# A nanobody at the histidine-rich face of an HNH endonuclease

Histidine is the signature residue of this site on an HNH endonuclease from Bacilli, recurring along a strand and in nearby helices. Its ring can donate or accept hydrogen bonds and also offers a flat surface for packing. The binder is a nanobody, numbered sequentially along its chain, as is the target. All structures and binding effects described here are computed rather than measured.

Target sequence: MEHKSLQSLVFQELRKLMESKIPNRTVEYLDSRISRYSMKSGKCEITKQFLPAKAVHCHHYLPKSLGGDDKFDNLRIIHKDIHLLIHTTNKMIIDHYVHELKLVPEQIAKINLYRKMCNLQNIQ

Starting nanobody: QVKLQQSGGGLVQPGGSLRLSCAASESIADFNRMGWYRQAPGNQRELVATISDDGTPIYADSVKGRFTISRDNAKNTVYLQMNNLEPGDTAVYYCNLYLLEPGDDIYNYWGQGTQVTVSS

Here is the predicted structure of the unmutated complex.
């Protein structure tokens, strides 16, 4: 098995992200998403784990429904399961993922910051 | 716009079984979560069972061991097998498909509801 550097893995996944399409999105959003993934070295901004392209979600820190834009500084690269935790209101689903992902208080606090921006209640 | 068509409800005696079906008008392969909620009169709608896109189920404690959620992506259908039914399972059951797109859009689709009544 070949050992690959993080930089090589990030480049491979960037190519996959550039090839994937997200319908009804501006060129600015698509470019900012790629730039943010690269700047964060392909890691989830909450868990700090490396994200293969299939797990990458790009969340608006200030939601578009509340006036948020597609600029680099308003986007966050996160794992799809963390993205679900930011938006879901279902206690059963929340409890399951907090436990399964072994989230620590610092990570939960950051998720709650994102949830507050979406006008959602804190999770535990 | 995804449409959900539910079937399989009805009246059953305690200890009986029912299978609920929820057929989607489009592919369900990309939905993050699919599930069943129920609502009895005077109560809030509650999650009964949900299944992730990777097939991992989560069940409410009240139905564990009696209910099984499954999906058939080829038929765009989600199932809830309900065994050993109890009067407390009486409710309107709603199918739900939830999509959180990688691009931050959320789509939440609900079936029309089907009545399940457990009564002697």
């Amino acid at each position: 098995m070949e050992h690959k550097s993080l930089q090589s893995l990030v480049f491979q996944e960037l190519r996959k992200l550039m090839e994937s399409k997200i319908p009804n999105r501006t060129v600015e959003y698509l470019d900012s998403r790629i730039s943010r993934y690269s700047m964060k070295s392909g890691k989830c901004e909450i868990t700090k784990q490396f994200l293969p392209a299939k797990a990458v979600h790009c969340h608006h820190y200030l939601p578009k429904s509340l006036g948020g834009d597609d600029k680099f500084d308003n986007l966050r690269i996160i794992h799809k399961d963390i993205h679900l935790l930011i938006h879901t209101t279902n206690k059963m689903i929340i409890d399951h993922y907090v436990h399964e992902l072994k989230l620590v208080p610092e990570q939960i606090a950051k998720i709650n910051l994102y949830r507050k921006m979406c006008n959602l209640q804190n999770i535990q | 716009q995804v449409k959900l068509q539910q079937s399989g409800g009805g009246l059953v005696q305690p200890g009986g079984s029912l299978r609920l079906s929820c057929a989607a008008s489009e592919s369900i392969a990309d939905f993050n979560r699919m599930g069943w909620y129920r609502q009895a009169p005077g109560n809030q709608r509650e999650l009964v069972a949900t299944i992730s896109d990777d097939g991992t189920p989560i069940y409410a404690d009240s139905v564990k061991g009696r209910f099984t959620i499954s999906r058939d992506n080829a038929k765009n259908t989600v199932y809830l097998q309900m065994n050993n039914l109890e009067p407390g399972d009486t409710a309107v059951y709603y199918c739900n498909l939830y999509l959180l797109e990688p691009g931050d859009d959320i789509y939440n689709y609900w079936g029309q509801g089907t009545q399940v009544t457990v009564s002697s």

## 1. Tyrosine at position 100

The first variant has tyrosine in place of Leu100, a CDR3 residue that packs against the target's His83, Leu84 and His87. Compared with the starting design, it is predicted to reduce affinity. The ring keeps target Leu84 and reaches His57 but leaves His83 and His87, suggesting that leucine's branched shape fits better.

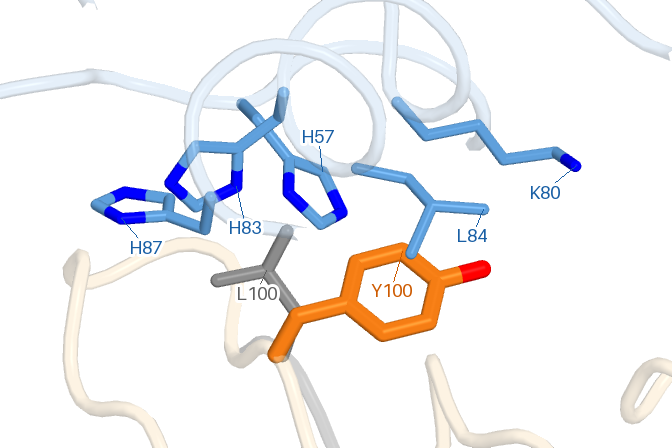
Tyrosine (orange) in place of Leu100 (gray), with target His57, His83, Leu84 and His87 (blue). Each close-up shows one of several predicted models, with close polar atoms joined by dashes; only those that persist from model to model count as bonds in the text.

## 2. Valine at positions 58 and 106

Valine replaces both Ile58 in CDR2, which rests on target His96, and Ile106 in CDR3, which rests on target His87. In predicted binding, this variant underperforms the starting design. Both contacts survive and Val58 adds target Met92, so the contacts do not explain the decline.

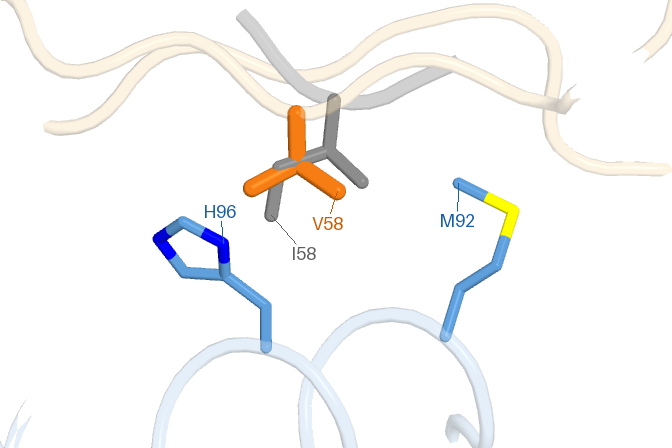
Valine in place of Ile58, with target Met92 and His96.

## 3. Glutamine at 58, tryptophan at 102

Glutamine takes the place of Ile58, and tryptophan that of Pro102, a CDR3 residue that touches target His57 and forms a backbone hydrogen bond with Cys58. The modelled complex forms far less readily, with no reliable docking arrangement. The bulky indole, the polar amide or both could be responsible.

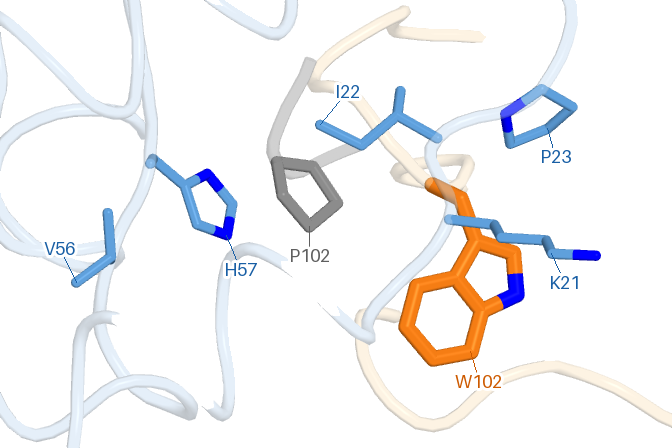
Tryptophan in place of Pro102, laid onto the earlier pose, with target Ile22, Val56 and His57.

## 4. Phenylalanine at 100, lysine at 104

Phenylalanine in place of Leu100 accompanies lysine in place of Asp104, a CDR3 residue hydrogen-bonded to the target's His59, His60, His83 and His87. The pair is predicted to reduce affinity sharply, and the binder cannot be placed with confidence. A long cation seems a poor substitute for a carboxylate among histidines, though the phenylalanine may contribute.

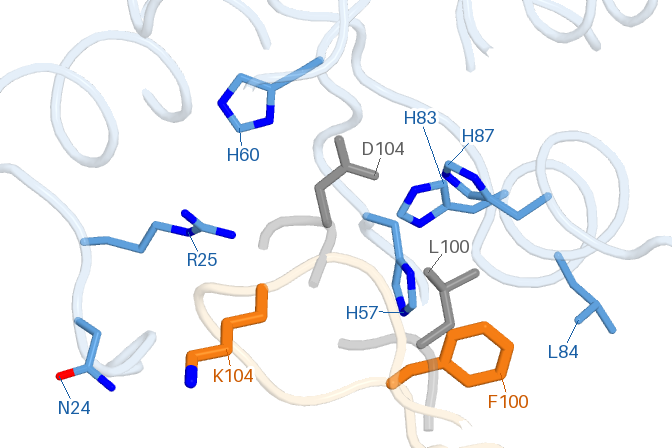
Lysine and phenylalanine in place of Asp104 and Leu100, laid onto the earlier pose, with target His57, His60, His83 and His87.

## 5. Asparagine at 53, leucine at 58

In CDR2, asparagine replaces Asp53, which forms a salt bridge with target Lys80, and leucine replaces Ile58, beside target His96. Predicted binding parallels that of the starting design, which is retained. Leu58 still packs on His96, while Asn53 finds no lasting partner. The bridge appears dispensable, unless the leucine offsets its loss.

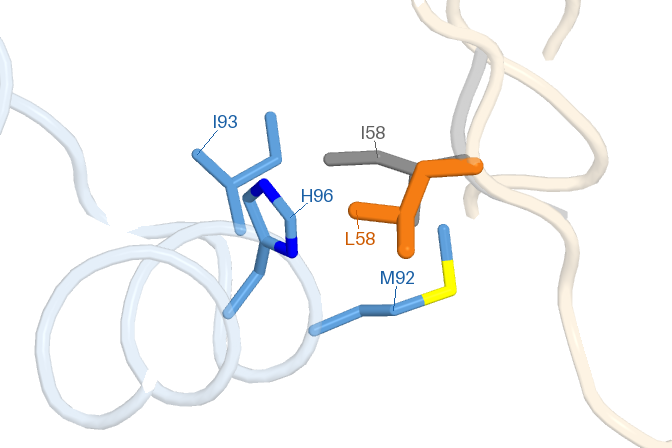
Leucine in place of Ile58, with target Met92, Ile93 and His96.

## 6. Lysine at position 102

This variant has lysine in place of Pro102, the neighbour of target His57 and Cys58. The modelled complex forms about as readily, and the substitution is not kept. Lysine preserves the His57 packing and the backbone bond to Cys58, and adds target Ile22. Proline's rigid ring is evidently not required.

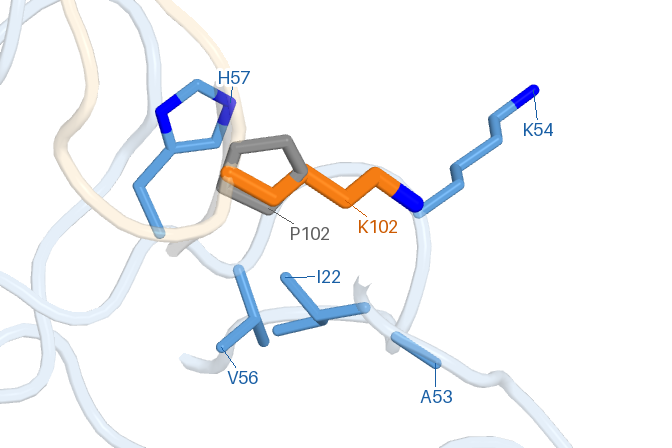
Lysine in place of Pro102, with target Ile22, Val56 and His57.

## 7. Phenylalanine at position 100

Phenylalanine alone now replaces Leu100, which lies against target His83, Leu84 and His87. The substitution is predicted to reduce affinity. Like tyrosine, it touches target His57 and Leu84 while giving up His83 and His87. The difficulty therefore seems to lie with the ring, with or without a hydroxyl.

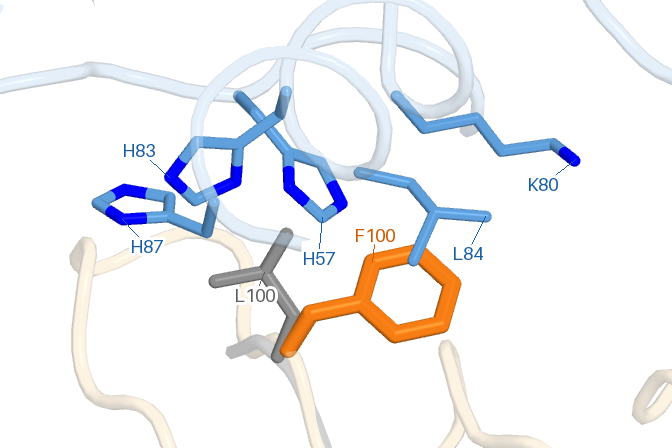
Phenylalanine in place of Leu100, with target His57, His83, Leu84 and His87.

## 8. Arginine at position 100

Arginine in place of Leu100 brings a charge to the same target patch. In predicted binding, this variant greatly underperforms the starting design. Arginine hydrogen-bonds to target His57 and His83 but loses Leu84 and His87, and the binder shifts, pulling its Pro102 away from the target strand. The new polar bonds apparently cannot repay the lost fit.

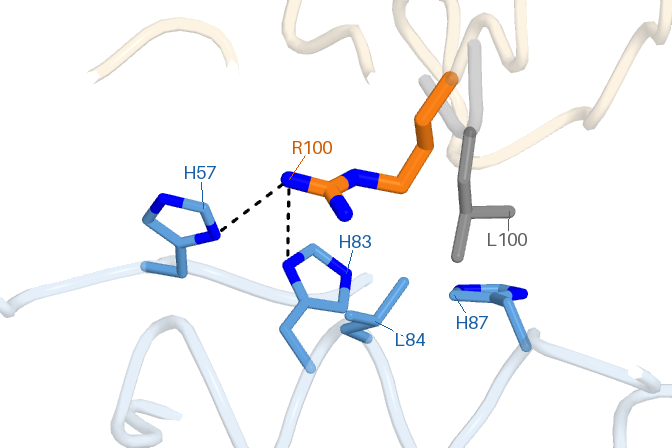
Arginine in place of Leu100, with the old binder laid onto the new pose, beside target His57, His83, Leu84 and His87.

## 9. Arginine at 54, threonine at 105

Arginine replaces Asp54, a CDR2 residue without a stable target contact, and threonine replaces Asp105, a CDR3 residue salt-bridged to target Arg25. The modelled complex forms more readily, and this becomes the best design so far, with both substitutions carried forward. Arg54 forms a salt bridge with target Asp81, despite the like charge of nearby Lys80, and Thr105 holds Arg25 by a hydrogen bond. The new bridge is a plausible cause, but neither substitution is tested alone.

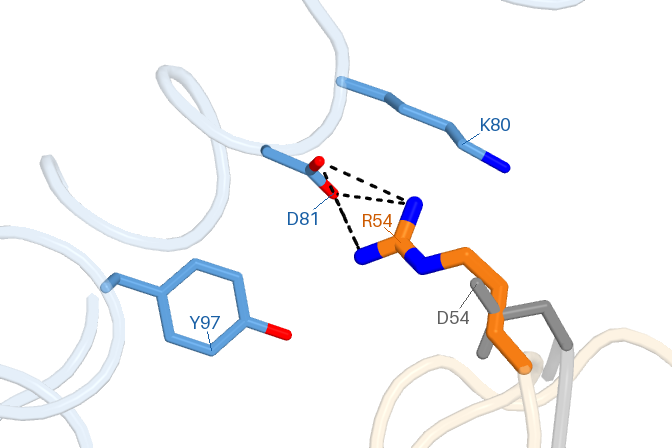
Arginine in place of Asp54, with target Lys80, Asp81 and Tyr97.

## 10. Leucine at position 103

Leucine takes the place of Gly103, whose CDR3 backbone hydrogen-bonds to target Arg25 and Tyr29. Compared with the best design so far, it is predicted to reduce affinity greatly. Leucine packs against target Ile22, Arg25 and Tyr29, but the backbone bonds disappear. Glycine probably allows a close approach or a loop conformation that a side chain hinders.

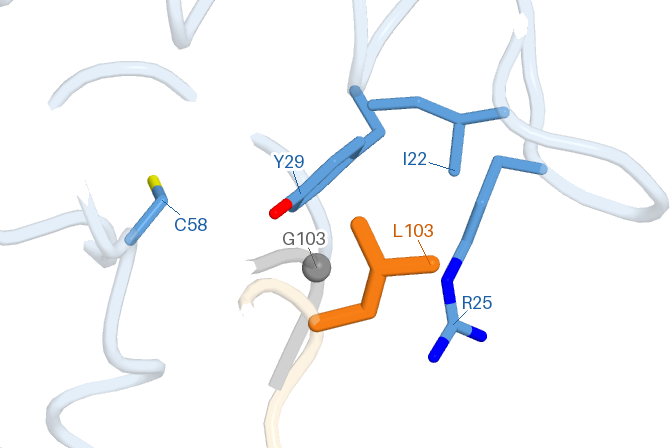
Leucine in place of Gly103, with target Ile22, Arg25 and Tyr29.

## 11. Isoleucine at 54, phenylalanine at 98

Isoleucine replaces Arg54, the partner of target Asp81, and phenylalanine replaces Tyr98, a CDR3 residue packed against target Leu84. In predicted binding, the variant underperforms the best design so far. Phe98 retains Leu84, although binder Leu100 loses it, and Ile54 makes no steady contact. The missing salt bridge is a likely cost, but so might be the missing hydroxyl.

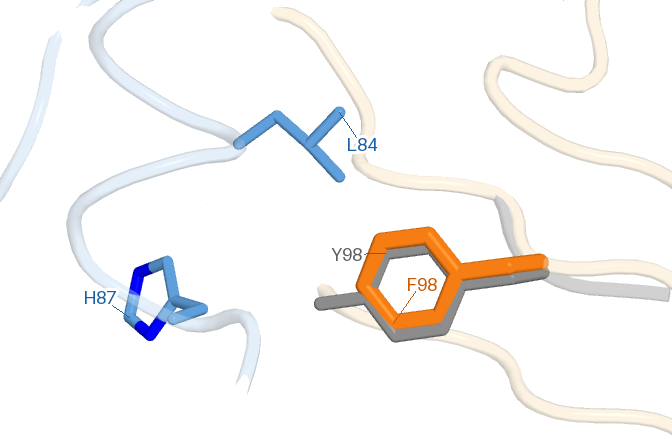
Phenylalanine in place of Tyr98, with target Leu84 and His87.

## 12. Glutamine at position 104

Glutamine stands in place of Asp104, which in the current design hydrogen-bonds to the side chains of target His59, His60 and His83. The modelled complex forms far less readily. Glutamine keeps the bonds to His59 and the His60 backbone but loses those to the His60 and His83 rings. The cluster seems to need aspartate's charge, its short reach or both.

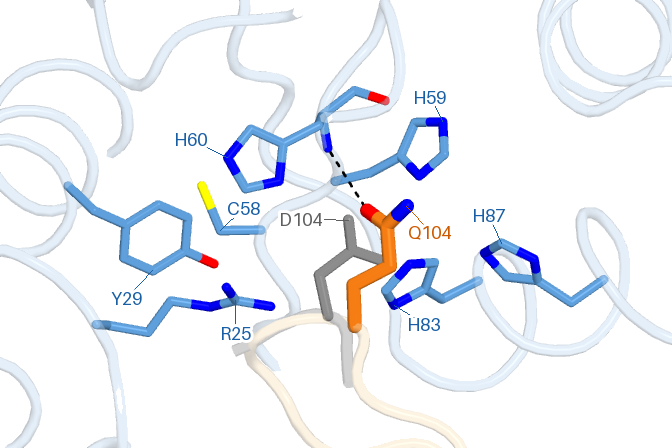
Glutamine in place of Asp104, with target His59, His60, His83 and His87.

## 13. Arginine at position 103

Arginine replaces Gly103, whose backbone meets target Arg25 and Tyr29. The substitution is predicted to reduce affinity severely. Arginine bonds to the backbone of target Asn24 and packs on Arg25 and Tyr29, but forfeits glycine's hydrogen bonds. Repulsion from Arg25 may add to the cost, though the result with leucine points to bulk as the common problem.

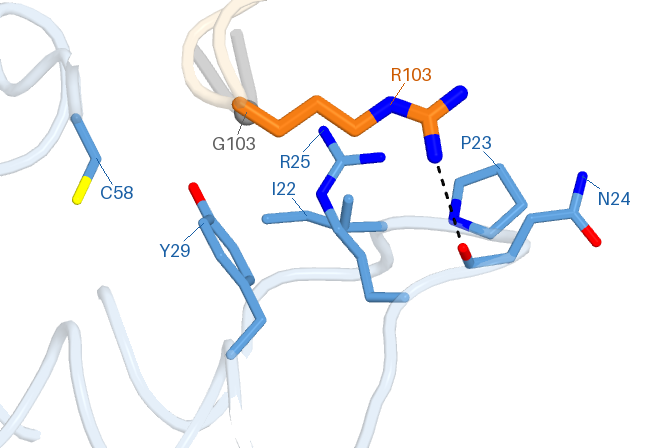
Arginine in place of Gly103, with target Asn24, Arg25 and Tyr29.

## 14. Valine at position 98

This variant has valine in place of Tyr98, which leans on target Leu84. Its predicted binding falls short of the best design so far. Valine only grazes Leu84, and binder Leu100 loses target His87. The larger ring probably supplies reach and may support the neighbouring packing.

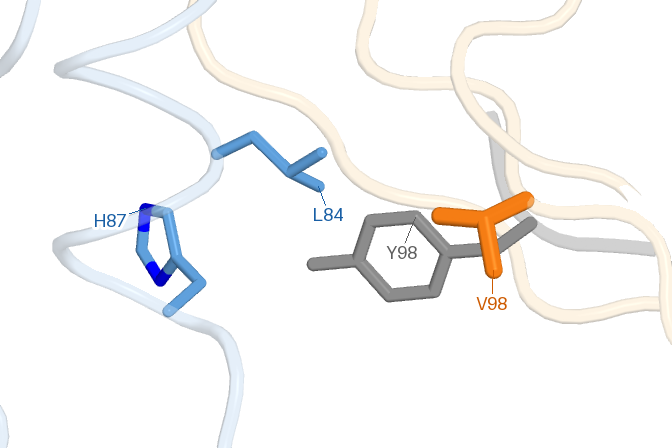
Valine in place of Tyr98, with target Leu84 and His87.

## 15. Asparagine at positions 58 and 104

Asparagine replaces both Ile58, now against target Met92 and His96, and Asp104, in the target's histidine cluster. The modelled complex forms far less readily and has no dependable pose. Asparagine is close to aspartate in size, which hints that charge matters at 104, but the loss of a nonpolar group at 58 could also be responsible.

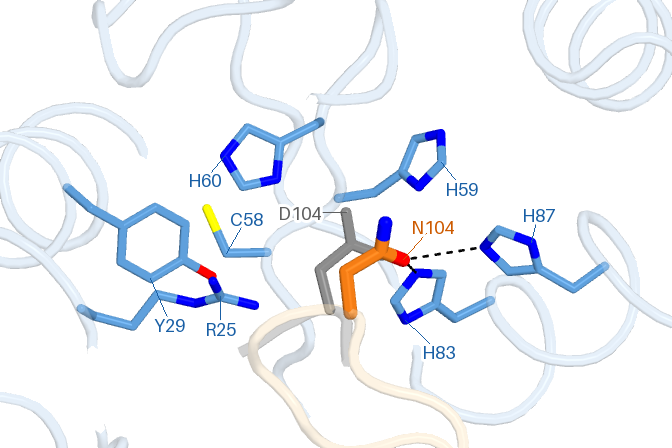
Asparagine in place of Asp104, with target His59, His60, His83 and His87.

## 16. Aspartate at position 102

Aspartate takes the place of Pro102, beside target His57 and Cys58. It is predicted to enhance affinity and is carried forward in the best design so far. Asp102 forms a salt bridge with the target's Arg33 and hydrogen bonds with its Tyr29, Arg25 and Cys58 backbone. Binder Gly103 now pairs with that backbone too, and binder Glu101 bridges to Arg25. A small anion seems to satisfy polar groups that proline and lysine leave unused.

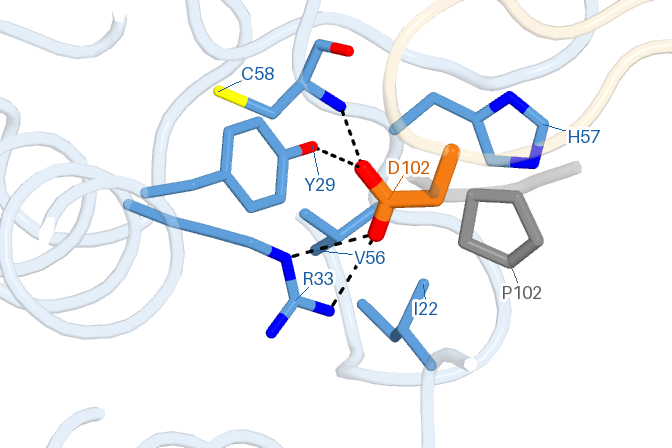
Aspartate in place of Pro102, with target Tyr29, Arg33, His57 and Cys58.

## 17. Phenylalanine at position 102

Phenylalanine replaces Asp102, the partner of target Arg33 and Tyr29. In predicted binding, this variant greatly underperforms the best design so far. The ring packs on target Ile22, Arg33 and His57, but the salt bridge goes, as do the bonds from binder Gly103 to target Tyr29 and Cys58. Packing alone appears unable to replace this polar network.

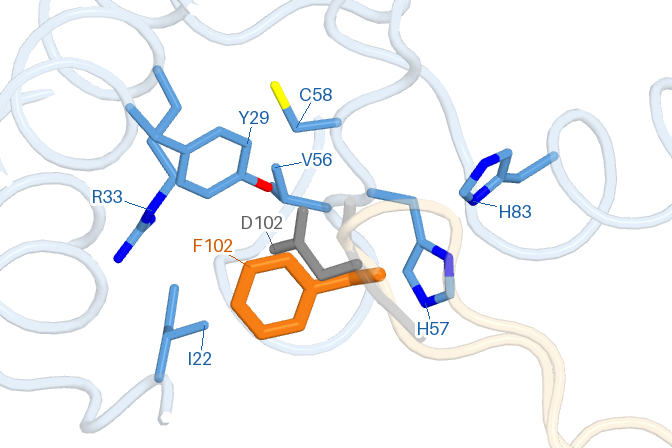
Phenylalanine in place of Asp102, with target Ile22, Tyr29, Arg33 and His57.

## 18. Glutamine at 58, leucine at 59

In CDR2, glutamine replaces Ile58, now against target Ile93 and His96, and leucine replaces Tyr59, which only brushes target Met92. The modelled complex forms far less readily. Gln58 hydrogen-bonds to His96 but loses Ile93, Leu59 remains peripheral, and binder Ala60 leaves Met92. Weakened nonpolar packing is a reasonable explanation, though either substitution could cause it.

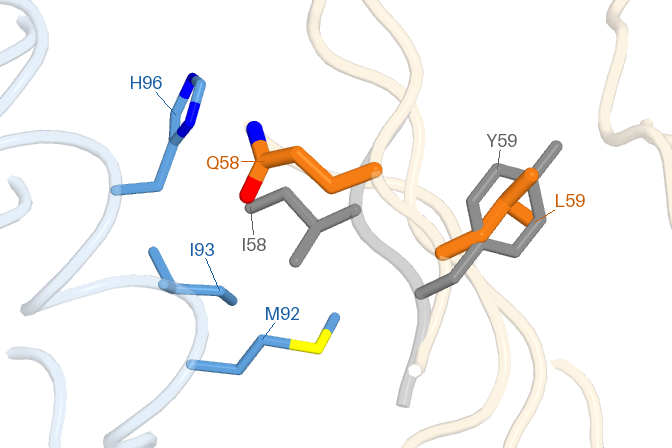
Glutamine and leucine in place of Ile58 and Tyr59, with target Met92, Ile93 and His96.

## What the target asks of a binder

The best design overall carries Arg54, Asp102 and Thr105. It is predicted to bind far better than the starting nanobody, with a confidently modelled interface.

Final nanobody: QVKLQQSGGGLVQPGGSLRLSCAASESIADFNRMGWYRQAPGNQRELVATISDRGTPIYADSVKGRFTISRDNAKNTVYLQMNNLEPGDTAVYYCNLYLLEDGDTIYNYWGQGTQVTVSS

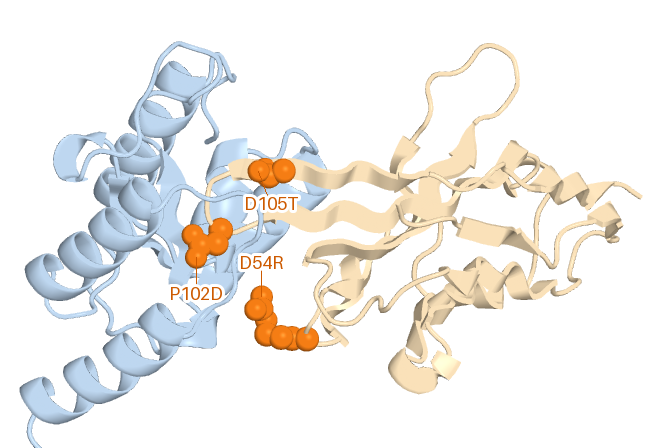
The final complex, with the target pale blue, the binder pale orange and the side chains that differ from the start as orange spheres.

The predictions favor a CDR3 of small, closely fitted residues: aspartate at 104 for the target's histidines, glycine at 103 for backbone bonding, and aspartate at 102 for target Arg33 and Tyr29. Beside them, leucine at 100 and a ring at 98 cover the helix bearing target Leu84.

In CDR2, they favor isoleucine or perhaps leucine at 58, next to framework Leu47 and Ala60 on the target patch around Met92 and Ile93. Arginine at 54, facing target Asp81, and threonine at 105, facing target Arg25, are favored as a pair.

They disfavor aromatics at 100 and 102, arginine at 100, bulk at 103 and replacement of Asp104. Amides at 58 also fare poorly, though always alongside another substitution. At this site, added contacts seldom appear to compensate for disturbing the hydrogen bonds of CDR3.